# Mutating a nanobody against a bacterial sulfurtransferase

A methionine lies on a helix of this gammaproteobacterial sulfurtransferase, its flexible, nonpolar side chain set among a tryptophan and several charged residues. A designed nanobody is modelled against that patch. All structures and binding outcomes here come from calculation, with nothing measured.

Target sequence: MNAVSPGADPAVDADGHLLDPQDWSREAAMQLAEREGLALDDRHWEILMAARDFYARFQRSPATRPLLKYLAQTLGPDKATSIYVMQLFGGGTQARTIARLAGLPKPPNCL

Starting nanobody: QVQLQESGGGLVQAGGSLRLSCTTSGFIDRLRVLSWFRQAPGEEREFVGAIWINTGFTDYADSVKGRFTISRDNAKNTFYLQMNSLKTEDTAVYYCAASNRYDGFGDRNADYWGQGTQVTVSS

Numbering runs sequentially along each chain, without an antibody scheme. The methionine is target M49, and binder W52 and F57 in CDR2 and Y102 in CDR3 all start out touching it. Each step mutates the best design so far, and only improvements are carried forward.

## 1. W52->F and D103->K

What follows from W52->F in CDR2 together with D103->K in CDR3? The pair is predicted to bind worse. Binder W52 rests on target M49, while D103 touches target W45 and E46 and lies near D42. Lysine might seem suited to those acids, but the variant cannot be placed reliably, and neither mutation can be blamed alone.

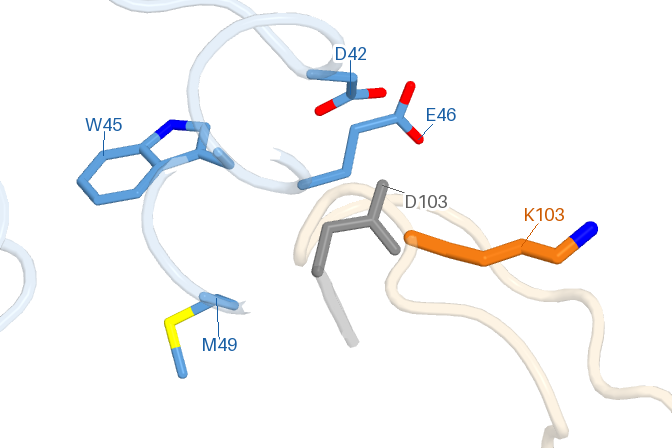
D103->K is shown with the old side chain gray, the new one orange, and target D42, W45, E46 and M49 blue. Each close-up shows one of several predicted models, with close polar atoms joined by dashes; only those that persist from model to model count as bonds in the text.

## 2. D59->S

How does D59->S in CDR2 fare? The calculation disfavors it. Binder D59 sits near target E27, so serine would remove a possible repulsion between acids. The variant has no dependable placement, and the contacts leave the loss unexplained.

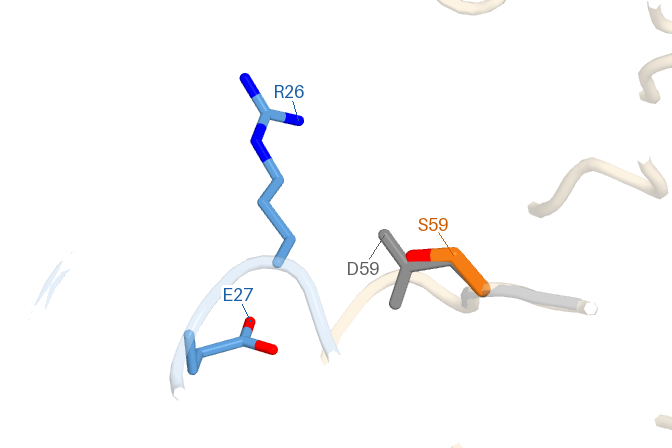
D59->S is overlaid on the earlier pose, near target R26 and E27.

## 3. F105->E

What does F105->E do in CDR3? By the model, it makes binding less likely. Binder F105 lies against target R26 and W45. Glutamate could in principle pair with the arginine, but no reliable arrangement emerges, suggesting that this spot prefers a broad ring to a charge.

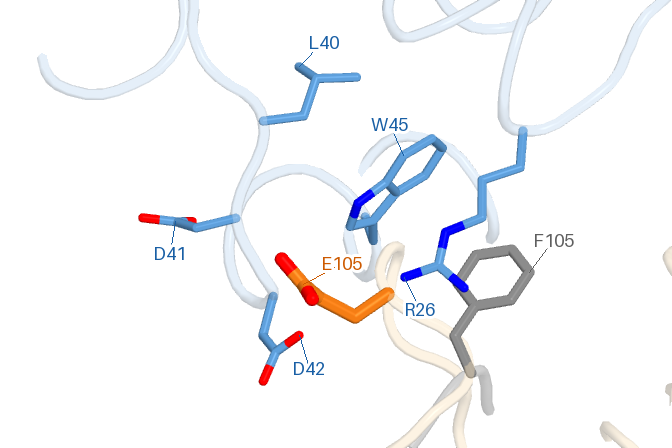
F105->E is overlaid on the earlier pose, with target R26, D42 and W45.

## 4. T55->I and F57->Y

What happens when CDR2 takes T55->I and F57->Y? The design is predicted to bind better, and both mutations are kept. Where T55 touches target R52, I55 also reaches M49 and D53. Binder Y57 stays against target W24 and S25, gives up M49, and hydrogen-bonds to the backbone of R26. The added nonpolar surface, the new hydroxyl, or both may be responsible.

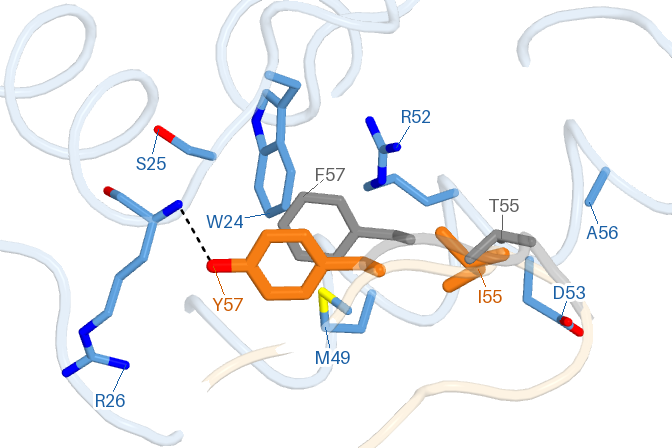
T55->I and F57->Y appear with target W24, S25, R26, M49, R52 and D53.

## 5. Y57->S and Y102->F

What is the effect of Y57->S in CDR2 with Y102->F in CDR3? The calculation strongly disfavors the pair. Serine lacks the ring that meets target W24 and S25, and phenylalanine lacks the hydroxyl available to bond with target D53. Either loss could matter, and the variant's position is too uncertain to read.

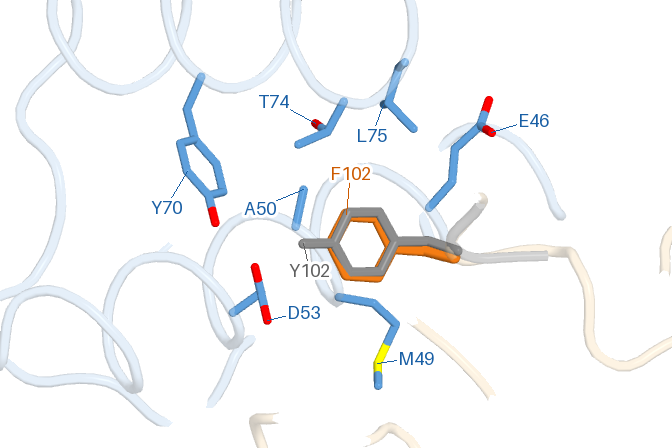
Y102->F is shown among target M49, A50, D53, T74 and L75.

## 6. F105->W

How does the model treat F105->W in CDR3? It finds binding far more likely, and W105 joins the best design so far. By now F105 touches target R26, W45 and M49, and tryptophan keeps the same partners. Its larger ring system probably covers them more fully. Elsewhere, binder Y102 gains contact with target L75.

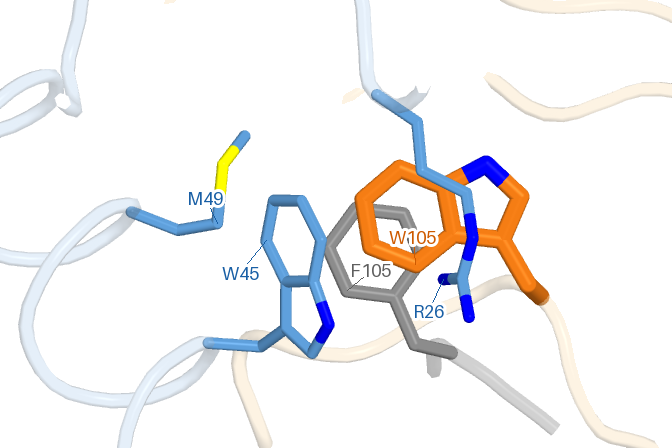
F105->W is shown beside target R26, W45 and M49.

## 7. R101->Y

What comes of R101->Y in CDR3? Predicted binding is about the same, so R101 stays. The arginine only grazes target E46, and tyrosine finds no lasting partner, which fits a peripheral position. Binder Y102 loses target T74 without evident cost.

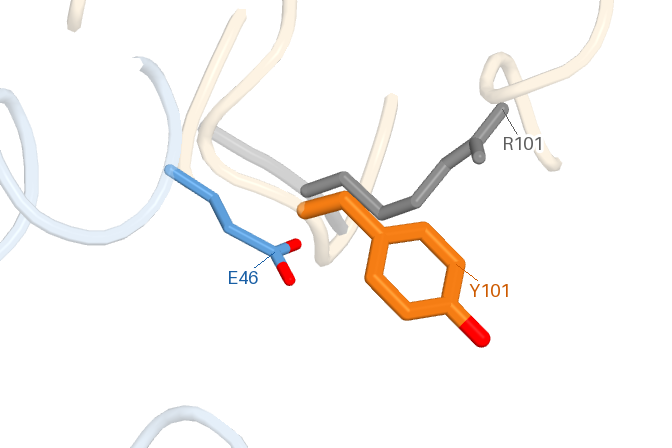
R101->Y appears with target E46.

## 8. G106->R

What does G106->R bring to CDR3? The variant is predicted to bind much worse. Glycine makes no lasting contact, whereas arginine puts a positive charge near target R26, and the nanobody shifts on the surface. Repulsion is a plausible cause, as is losing glycine's backbone freedom next to binder W105.

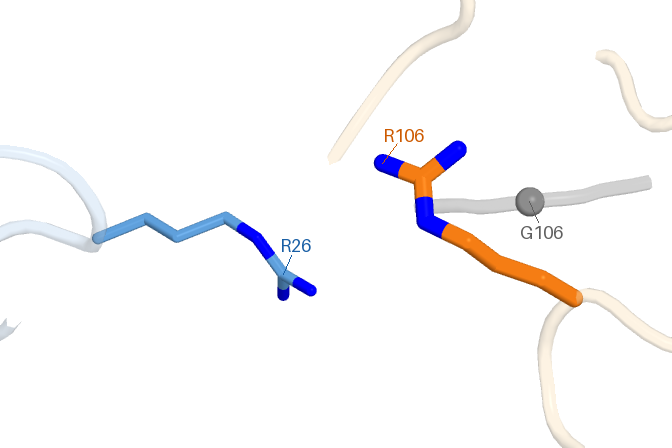
G106->R is shown with target R26.

## 9. W52->Y

How does W52->Y in CDR2 compare? It is far less likely to bind, by the model. Both rings touch target M49, but binder Y102 now loses target T74 and L75. New salt bridges, from binder R32 to target D53 and binder D59 to target R26, do not compensate. Tryptophan's bulk may help seat the neighboring loop.

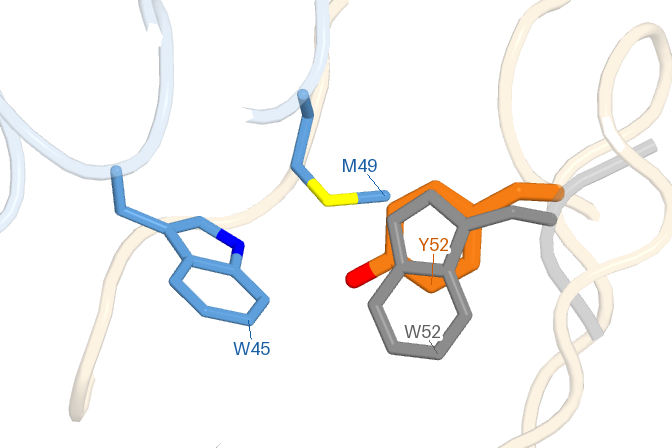
W52->Y appears beside target W45 and M49.

## 10. Y102->T

What results from Y102->T in CDR3? The calculation disfavors it heavily. Binder Y102 spans target M49, A50, D53, T74 and L75, with a hydrogen bond to D53. Threonine is probably too short to bridge these helices, and the model settles on no clear complex.

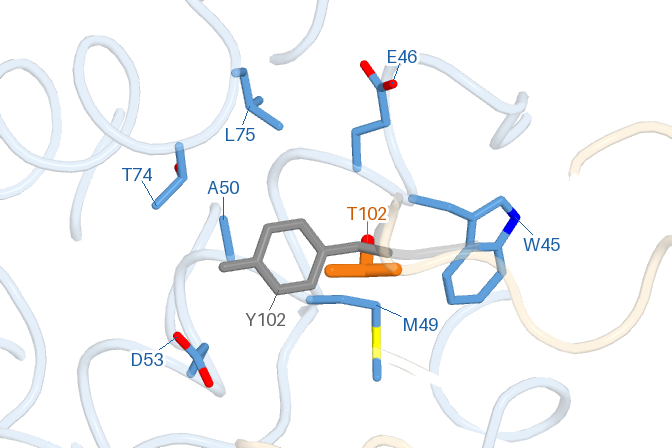
Y102->T is overlaid on the earlier pose, among target M49, A50, D53, T74 and L75.

## 11. I55->Q

Where does I55->Q in CDR2 lead? Predicted binding is much worse. Isoleucine lies across target M49, R52 and D53, while glutamine meets M49 and A50 in a displaced complex. Binder Y57 leaves target W24 and S25 for R52, and binder N54 loses its hydrogen bond to target D53. A branched, nonpolar side chain seems to hold this loop in register better than a long polar one.

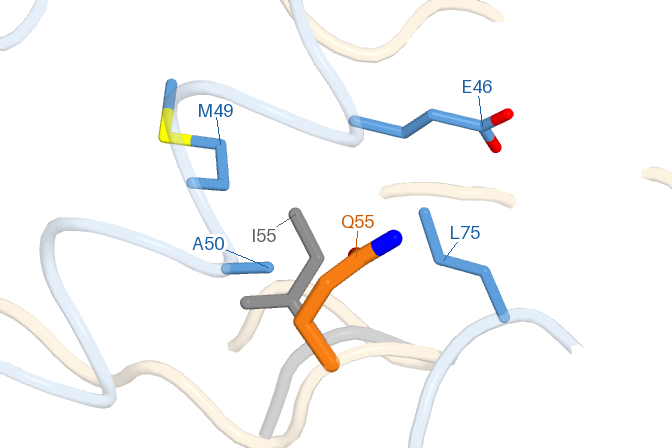
I55->Q appears with target E46, M49, A50 and L75, the old binder overlaid on the new pose.

## 12. L31->I

What does L31->I do in CDR1? The calculation favors it, and it is carried forward. Neither side chain keeps contact with the target, but binder R108 gains a salt bridge to target D42. The effect is presumably indirect, perhaps through loop shape, though the contacts do not show how.

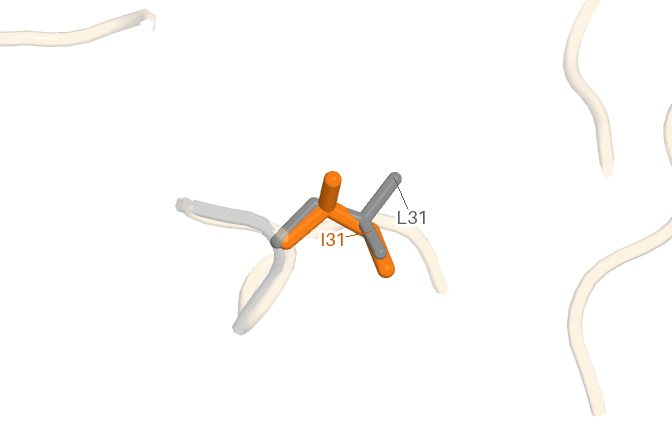
L31->I is shown with no target residue near enough to draw.

## 13. D103->I and W105->Y

How do D103->I and W105->Y fare together in CDR3? Binding becomes much less likely, by the model. Binder D103 touches target D42 despite their shared charge, while isoleucine merely brushes target E46. Y105 keeps target R26 and W45 and adds a backbone hydrogen bond with D42, but loses M49. Reduced packing may explain the drop, though this step cannot separate the two mutations.

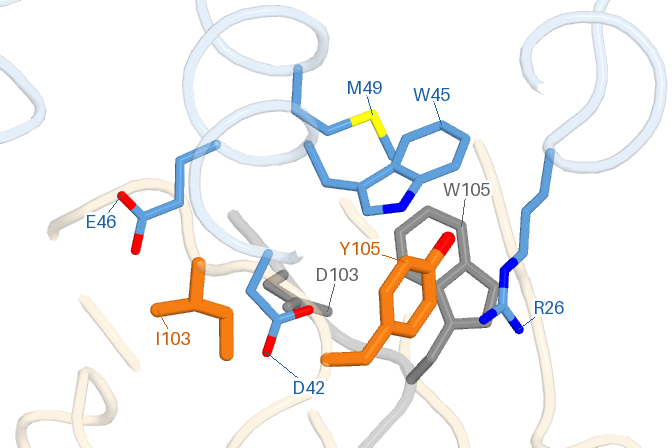
D103->I and W105->Y appear with target R26, D42, W45, E46 and M49.

## 14. D103->I and D107->S

What about D103->I with D107->S, also in CDR3? This pair is predicted to bind far worse. Binder D103 adjoins target D42, and D107 has no regular partner on the target. The variant cannot be placed with confidence, so the contacts offer no explanation, although either aspartate might support the loop's shape.

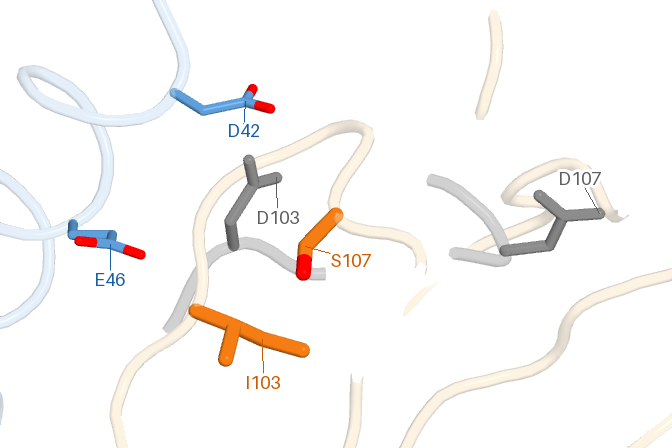
D103->I and D107->S are shown with target D42 and E46.

## 15. G106->R

How does G106->R behave now that the binder carries I31? It is again strongly disfavored by the calculation. Where glycine has no partner, arginine once more approaches target R26, and the salt bridge from binder R108 to target D42 disappears. The repeat supports a mismatch of charge or loop geometry.

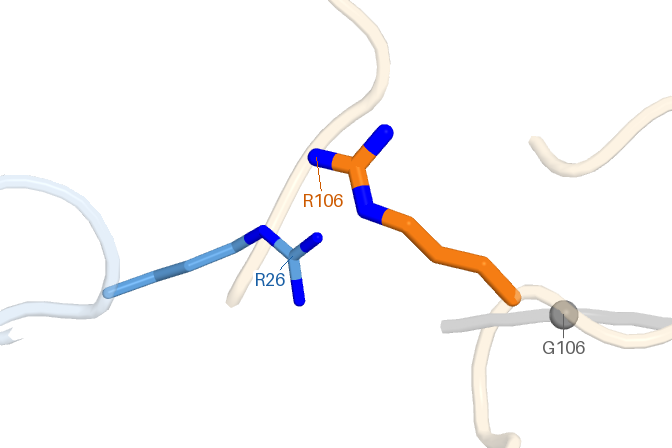
G106->R appears next to target R26.

## 16. W105->Y

What does W105->Y do alone? The design is predicted to bind much worse. Tryptophan covers target R26, W45 and M49, whereas the tyrosine variant has no trustworthy placement. This mutation could therefore account for the drop in step 13 by itself, and ring size appears to matter beyond aromatic character.

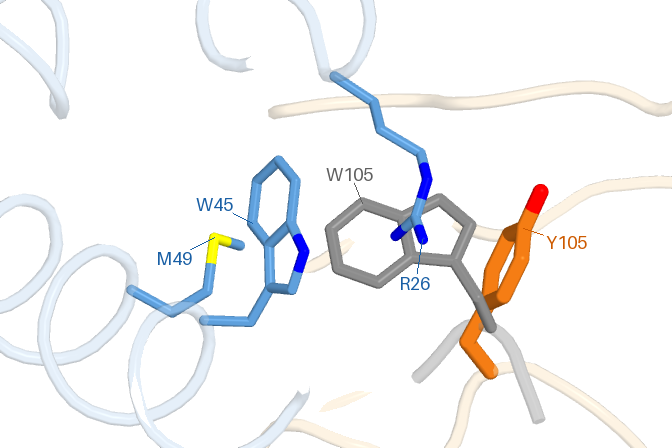
W105->Y is shown with target R26, W45 and M49.

## 17. N54->R and W105->Y

What if N54->R in CDR2 accompanies W105->Y? The model finds binding far less likely. Binder N54 now only skims target D53 and A56. Arginine might pair with that aspartate, but no convincing complex forms. Since W105->Y is costly alone, the arginine's own effect remains unknown.

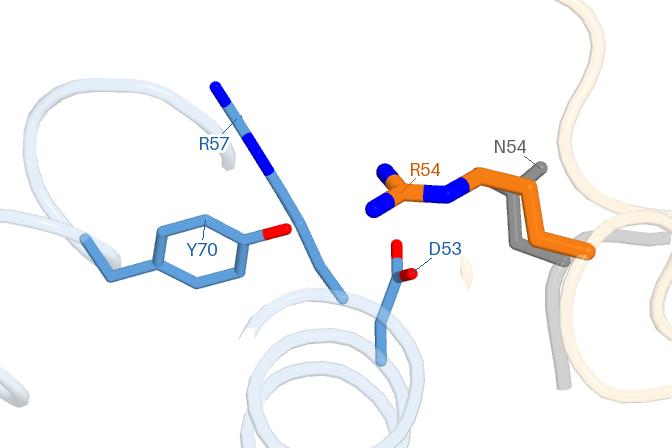
N54->R is overlaid on the earlier pose, near target D53, R57 and Y70.

## What the predictions favor

The best design overall carries L31->I, T55->I, F57->Y and F105->W. It is predicted to bind far better than the starting nanobody, with moderate confidence in its modelled interface.

Final nanobody: QVQLQESGGGLVQAGGSLRLSCTTSGFIDRIRVLSWFRQAPGEEREFVGAIWINIGYTDYADSVKGRFTISRDNAKNTFYLQMNSLKTEDTAVYYCAASNRYDGWGDRNADYWGQGTQVTVSS

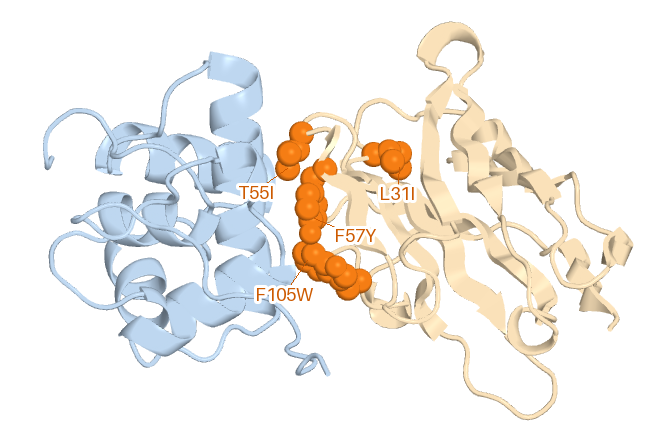
The final complex shows the target pale blue, the binder pale orange and the mutated side chains as orange spheres.

The predictions favor surrounding target M49 with large aromatic and nonpolar side chains. In CDR3, that means tryptophan at 105 against target R26 and W45, and tyrosine at 102 reaching from target D53 to T74 and L75. In CDR2, it means tryptophan at 52, plus the jointly introduced isoleucine at 55 and tyrosine at 57, the latter bonding to the backbone of target R26. Isoleucine is also preferred at binder position 31, outside the contact surface.

The calculation disfavors smaller side chains at binder positions 52 and 105, threonine at 102, glutamine at 55 and arginine at 106. It also gives no support for removing binder acids simply because they lie near target acids: every variant that replaces D59 or D103 is predicted to bind worse, although D103 is never changed alone.